# An antibody Fv against a phage gp6-like head-tail connector protein

The starting design is an antibody Fv that sits across a helical face of its target, a phage gp6-like head-tail connector protein from Hyphomicrobiales, and reaches an adjoining acidic loop.

Target: MALVDLDLVKKHLRVDWDDEDVEIEAYLAAAETIITEYLDRAILPTGPVPEDNPTAMIVTPPITAAILLVTNDLFDNRTPHESDGEAMLSPTVRRLLAPYRVWRQMEDEHGRPL

Starting design: VH: QVQLVQSGAEVKKPGSSVKVSCKASGGSLGNRPVSWVRQAPGQGLEWMGWILPFIGFANYAQKFQGRVIITADESSNTAYMELNSLKSEDTAVYYCAKYGYEEDRSSGRRTLIGLDIWGQGTMVTVSS VL: DIVLTQTPLSLPVSLGDQASISCRSSQSLLGSRSKNRLHWYLQKPGQSPKLLIYKVSNRASGVPDRFSGSGSGTDFTLKISRVEAEDLGVYFCSQIVNANQLTFGAGTKLELK

Folding the sequences together gives this model.
């Protein structure tokens, strides 16, 4: 289920033609997945939050802005596929997402808490 | 003019895996989706998923989530579809395909025309 | 989930006949971003599908003008004004929705009586 409407994406990219909708939708899907995996929680377009997944949340304006920024980066530039998802996120995008990220116990290379 | 050439037919046992290749010639796979579509004998067409070859992001049809892995290798200009845990109902011809575009030479604008570029198909037979 | 329903599933004809094939979508294809993205393909025996009509009514390069498409919203039609031998095969309608997910109709086999 899409978190951001394609028409909003196209306005952000300043695209008023249909010629590249296939590519733009693919980049949008990639951006939504990258961000959802970074947040480590389900992001839903509308409510209610499922009882069996209490860390799920409804998409917010900062998350929408992050999705638009990442989609624009994919549309304008090619990103190496061997980068992890965090390497693809700019400092600006990371700041937008920080309040919503679910944090896991961080560990050193030996499995011990940091 | 881009052409898609697929690997040859395969015979597999149930429970095994198959990996079909799709090599582009006459042009790059590019940064546009490459789709995989299958057709069981005497049946219709079934979309499996797509990949953005340069960034390596793949999206899968719900039916195949967890069993299919779609990848690409930019250096060899080749996309791959791997289907795991094969069953007899996975017997089909497997196609890779790309969207075509028509360009207006006077304006330079391109119009999406659907899946216009298809590989020749790869028959995968799953039998015990 | 959008379902494309084709009728008929088999269409026997004589050469020179007019043929008409229907594709019905379970949901309207009139969206702000996917304005009638309904395509038609022909698959001849032993061959890959070949695009005939894109976006309801536009003929792909090299497709004869005896092929025409029409429709909007939920109901779409492919017509062949005078069937020729090279037109025999299975016709599929297709559409593209959400995140480039494709849906195909079950096919209509155009065959000689």

Binder residues are marked VH or VL and numbered sequentially along each chain, not by an antibody scheme. All structures and effects described here are computed predictions, not measurements.

VH Trp50, Leu52 and Phe57 cover a target surface formed by Ala26, Tyr27, Ala29, Ala30 and Thr33. VH Tyr99 and Leu112 rest on target Val22, while VH Arg32, VL Arg33 and VL Arg37 form salt bridges with target Glu23, Glu25 and Asp21, respectively. Each design is built on the running best and compared with it.

## The CDR3 loops and their neighbours

Up, down or flat: binding after VH R110N and VL A99N? Down, by prediction. VH Arg110 grazes target Asp19 and Glu20, and VL Ala99 brushes Glu25. The new design has no reliable pose. Losing a positive charge near acids may hurt, as may enlarging the alanine, but the effects cannot be separated.

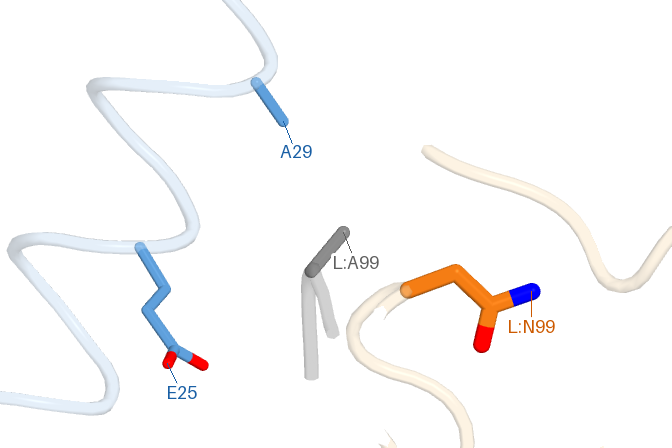
VL A99N near target Glu25 and Ala29, laid onto the earlier pose, with the old side chain gray, the new one orange and target residues blue. Each close-up shows one of several predicted models, with close polar atoms joined by dashes; the discussion ignores those that don't recur across predictions.

If a design with VH G56N, Y99D and Y101K were made, would it lose grip? Yes, its predicted grip loosens. VH Gly56 has no lasting contact, Tyr99 rests on target Val22, and Tyr101 skims Asp19, Val22 and Glu23. The new contacts are uncertain, but aspartate at VH 99 plausibly trades nonpolar cover for repulsion from an acidic surface.

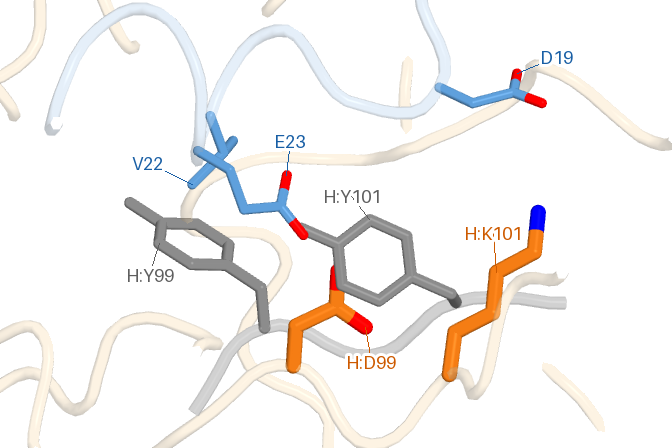
VH Y101K and Y99D, laid onto the earlier pose, with target Asp19, Val22 and Glu23.

How would binding shift with VH N31I, VH F57Q and VL R33W? It is predicted to weaken. VH Asn31 makes a backbone hydrogen bond to target Tyr27, VH Phe57 covers Ala29, Ala30 and Thr33, and VL Arg33 lies against Leu6 while pairing with Glu25. No dependable pose emerges. The loss of an aromatic ring or of a charge pair could be responsible.

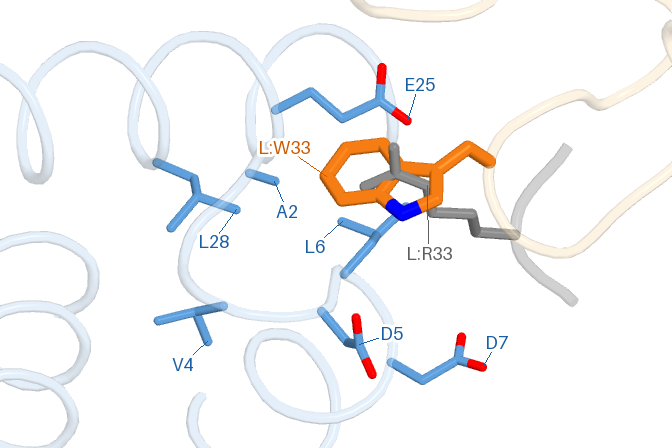
VL R33W with target residues including Leu6, Asp7 and Glu25.

## CDR-H2 and the helical face

In short, what is the expected effect of VH I55L? Essentially none. Isoleucine and leucine both nestle against target Leu74, suggesting that this nonpolar contact tolerates a change in branching. The starting design remains the running best.

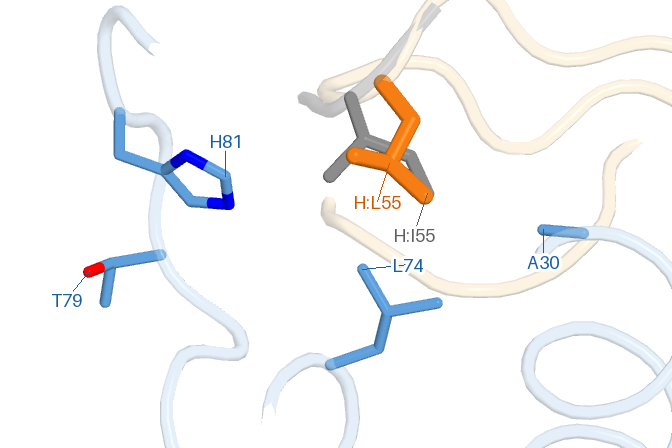
VH I55L with target Ala30, Leu74, Thr79 and His81.

Does binding go up, down or stay flat after VH F57W? Sharply down, in the prediction. Phenylalanine lies over target Ala29, Ala30 and Thr33, whereas the tryptophan design finds no convincing placement. Small side chains let a ring come close to a helix, and the larger indole probably cannot fit the same space.

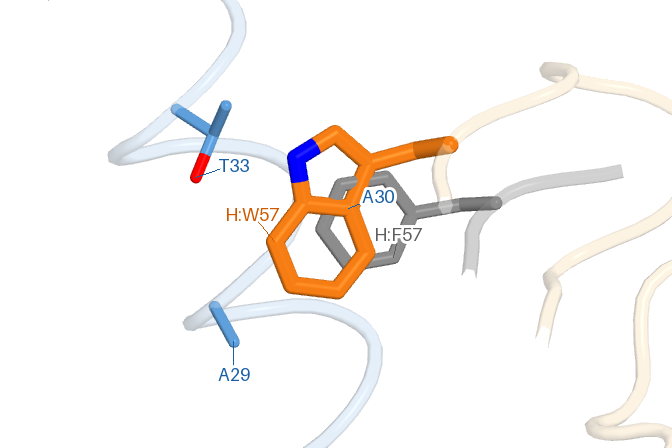
VH F57W with target Ala29, Ala30 and Thr33.

Would VH I55N, VH R110L and VL R37Y together cost the binder its grip? Yes, the modelled grip loosens. The original residues supply packing on target Leu74, a light touch on Asp19 and Glu20, and a salt bridge to Asp21, respectively. The new pose is unresolved. Putting a polar group by leucine and removing positive charges by acids both look like mismatches.

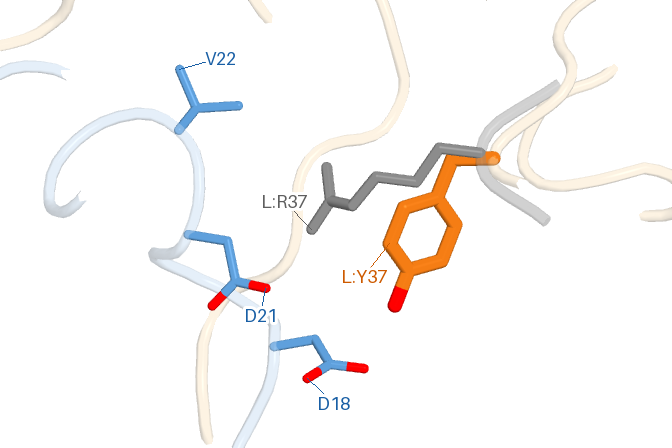
VL R37Y, laid onto the earlier pose, with target Asp18, Asp21 and Val22.

## The acidic stretch and CDR-L1

How would binding shift if the binder took on VH T111R? It would probably not shift, by the calculation. Threonine only grazes target Asp19, while arginine presses against it and forms a salt bridge. However, VL Arg37 loses its bridge to target Asp21, so gain and loss may cancel. The mutation is not kept.

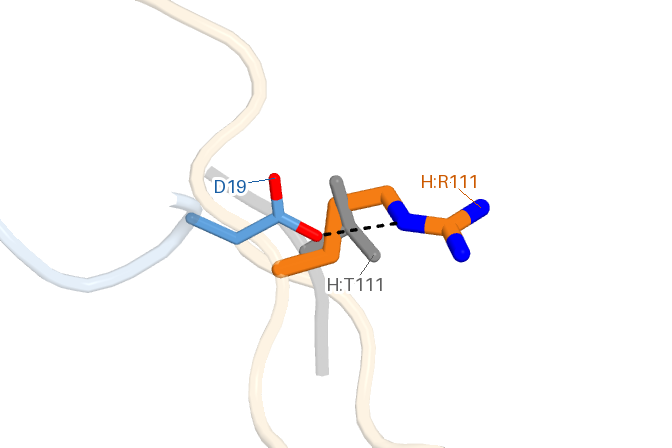
VH T111R by target Asp19, with the old binder laid onto the new pose.

What is the expected effect of VH R109M, VL R37D and VL A99P? They are expected to diminish binding greatly. VH Arg109 lies against target Trp17, VL Arg37 pairs with Asp21, and VL Ala99 brushes Glu25. Their replacements yield no trustworthy pose. Placing an acid opposite target Asp21 is a likely culprit, though proline may also distort CDR-L3.

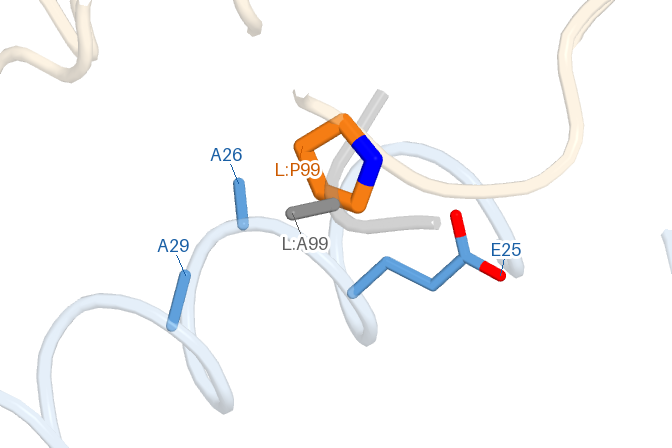
VL A99P, laid onto the earlier pose, with target Glu25, Ala26 and Ala29.

Up, down or flat: binding after VL K35E? Up, by prediction, and this design becomes the running best. Neither lysine nor glutamate touches the target consistently. Nearby VL Arg33, however, gains salt bridges to target Asp7 and Asp21, while also approaching the like-charged Lys10. The benefit seems indirect, perhaps because the charge reversal helps this basic loop settle differently.

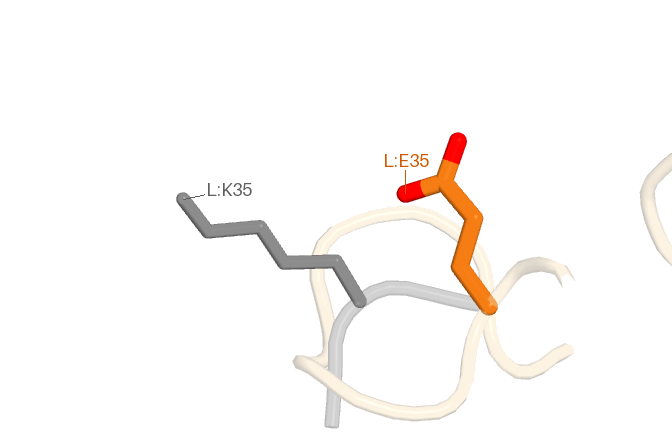
VL K35E, with no target residue close enough to be drawn.

If VH L52D and R110H were introduced, would the binder lose grip? Yes, its predicted grip loosens severely. VH Leu52 sits on target Ala26 and Tyr27, and in the running best VH Arg110 forms a salt bridge with Glu20. No reliable pose is found. Aspartate is costly to bury and histidine is mostly uncharged, so either could contribute.

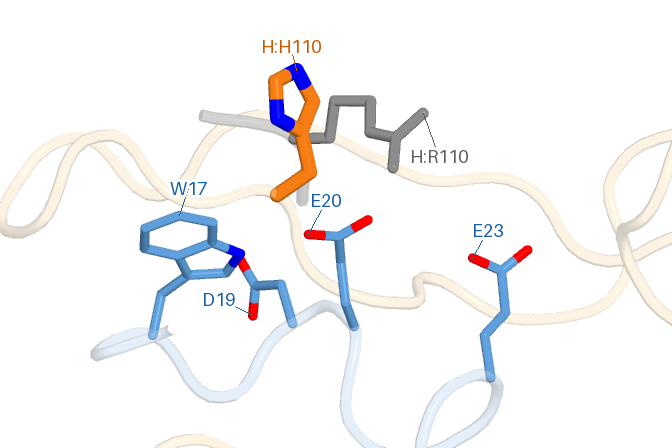
VH R110H, laid onto the earlier pose, with target Trp17, Asp19, Glu20 and Glu23.

How would binding shift with VL R37K? It is predicted to weaken greatly. The arginine now both pairs with target Asp21 and hydrogen-bonds to the backbone of Asp18, while the lysine design cannot be placed with confidence. Charge alone appears insufficient: arginine's longer reach and broad guanidinium group may be needed to engage both partners.

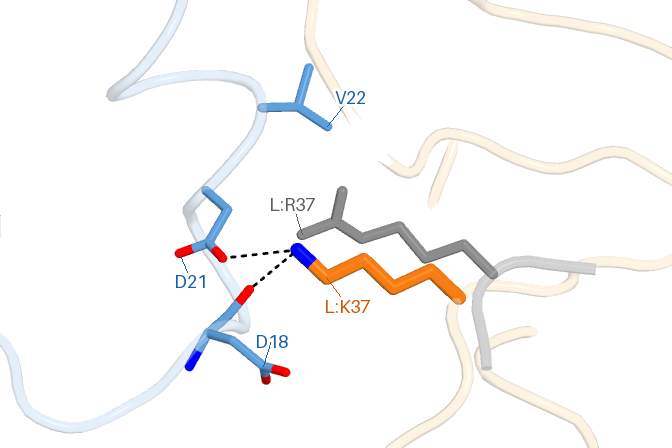
VL R37K with target Asp18, Asp21 and Val22.

## Where VH meets the helix and the Arg78 loop

Briefly, what should we expect from VH P33L and F54Q? They are expected to enhance binding, and both enter the running best. VH Pro33 contacts target Glu23, and leucine extends that contact to Ala26. VH Phe54 rests on Thr79, whereas glutamine only skims the loop between Asn77 and Gly85. VH Arg32 also gains packing against target Arg78. Fuller coverage of the helix is a plausible reason, but neither mutation is tested alone.

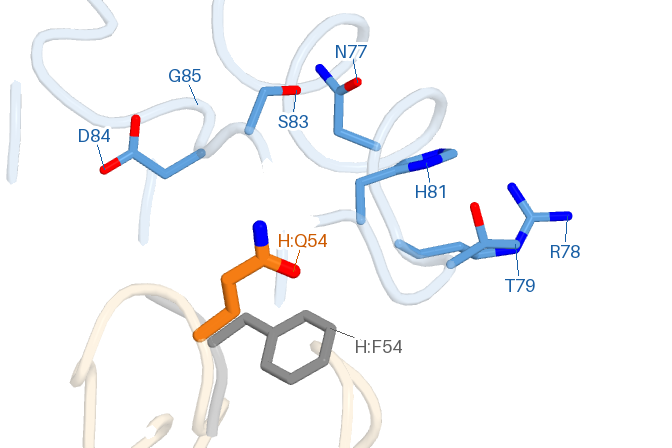
VH F54Q with target loop residues including Asn77, Thr79, His81 and Ser83.

Is binding up, down or flat after VH G30L and L52E? Far down, as modelled. VH Gly30 just brushes target Arg78 and Pro80, and VH Leu52 covers Ala26 and Tyr27. The new contacts cannot be established. An acid at VH 52 again accompanies a large loss, consistent with a nonpolar site, though replacing glycine could also crowd the loop.

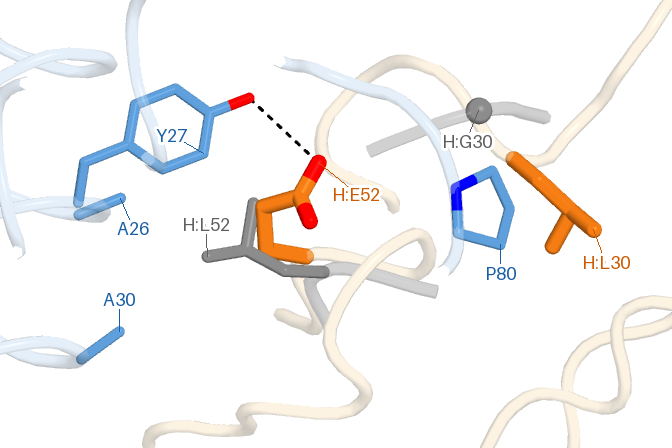
VH L52E and G30L with target Ala26, Tyr27, Ala30 and Pro80.

Would a design with VH Q54F, VH L112F and VL L38F lose grip? No, its predicted grip tightens, and it becomes the running best. The restored VH Phe54 lies against target Pro80, replacing glutamine's glancing contacts. VH Leu112 by now only grazes target Asp19 and Val22, whereas phenylalanine packs against both and makes a backbone hydrogen bond to Asp19. VL 38 makes no stable contact before or after, and VH Arg32 loses its packing on Glu23. The added rings at the interface may explain the gain, but the credit cannot be divided.

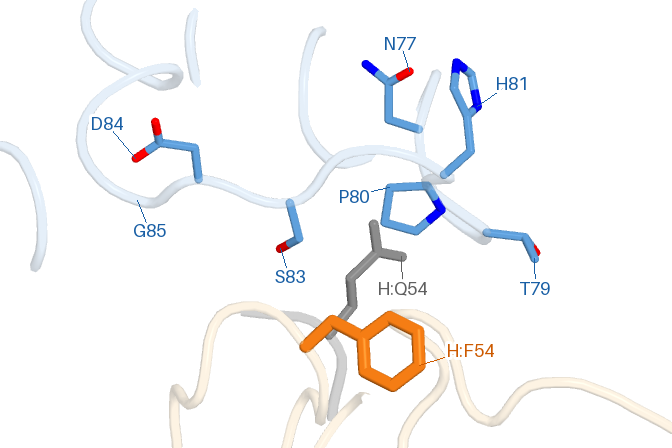
VH Q54F with target loop residues including Thr79, Pro80 and His81.

How would binding shift with VH L52V, F57W and F112H? It is predicted to weaken markedly. The residues replaced cover target Ala26 and Tyr27, the patch from Ala29 to Thr33, and Asp19 and Val22, respectively. No credible pose results. F57W is already damaging alone and may be enough here, although shorter valine and more polar histidine could also pack less well.

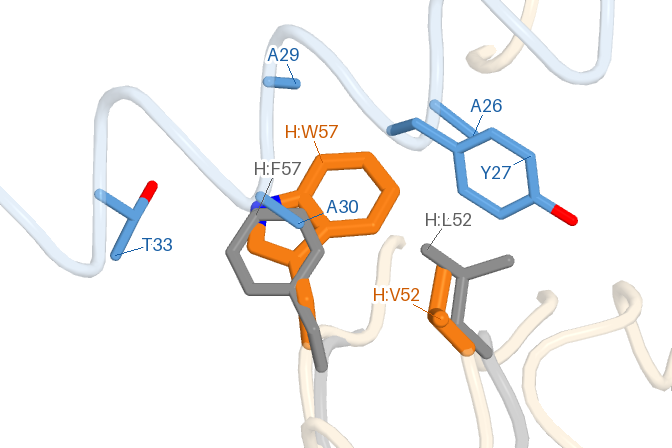
VH F57W and L52V with target Ala26, Tyr27, Ala29, Ala30 and Thr33.

## The whole interface

The best design overall carries VH P33L and L112F with VL K35E and L38F, and VH 54 is back to phenylalanine. Its modelled interface is confident, and its predicted binding is far better than that of the starting design.

Final design: VH: QVQLVQSGAEVKKPGSSVKVSCKASGGSLGNRLVSWVRQAPGQGLEWMGWILPFIGFANYAQKFQGRVIITADESSNTAYMELNSLKSEDTAVYYCAKYGYEEDRSSGRRTFIGLDIWGQGTMVTVSS VL: DIVLTQTPLSLPVSLGDQASISCRSSQSLLGSRSENRFHWYLQKPGQSPKLLIYKVSNRASGVPDRFSGSGSGTDFTLKISRVEAEDLGVYFCSQIVNANQLTFGAGTKLELK

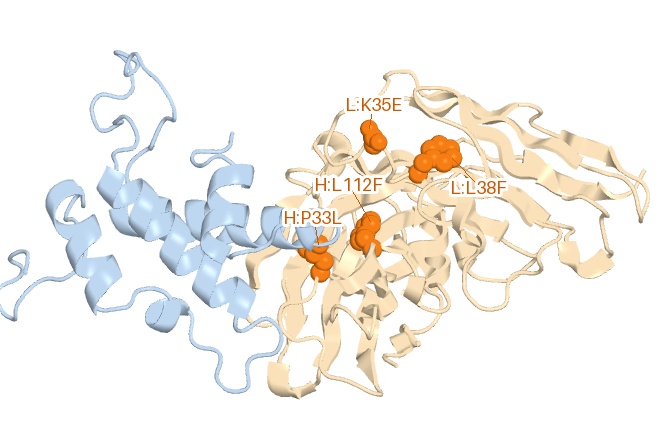
The final complex, with the target pale blue, the binder pale orange and side chains that differ from the start as orange spheres.

The predictions favor closely fitted nonpolar side chains over the target's helical face: VH Leu33, Trp50 and Leu52 around Ala26, VH Phe57 over Ala29, Ala30 and Thr33, and VH Tyr99 and Phe112 on Val22. Isoleucine or leucine at VH 55 suits target Leu74. VH Phe54 fits against Pro80, although glutamine there also appears in an improved design.

Around this patch, they favor arginines facing the target's acids: VH Arg32 at Glu23, VH Arg109 at Asp16 and against Trp17, VH Arg110 at Glu20, VL Arg33 at Asp7 and Asp21, and VL Arg37 at Asp21. Just outside the contact, glutamate is preferred to lysine at VL 35, so more positive charge is not always better.

The clearest things to avoid are tryptophan at VH 57 and lysine at VL 37, each strongly unfavorable alone. Acids at VH 52, VH 99 or VL 37, and the loss of VH Arg110, also look unfavorable, though that evidence comes only from combined mutations.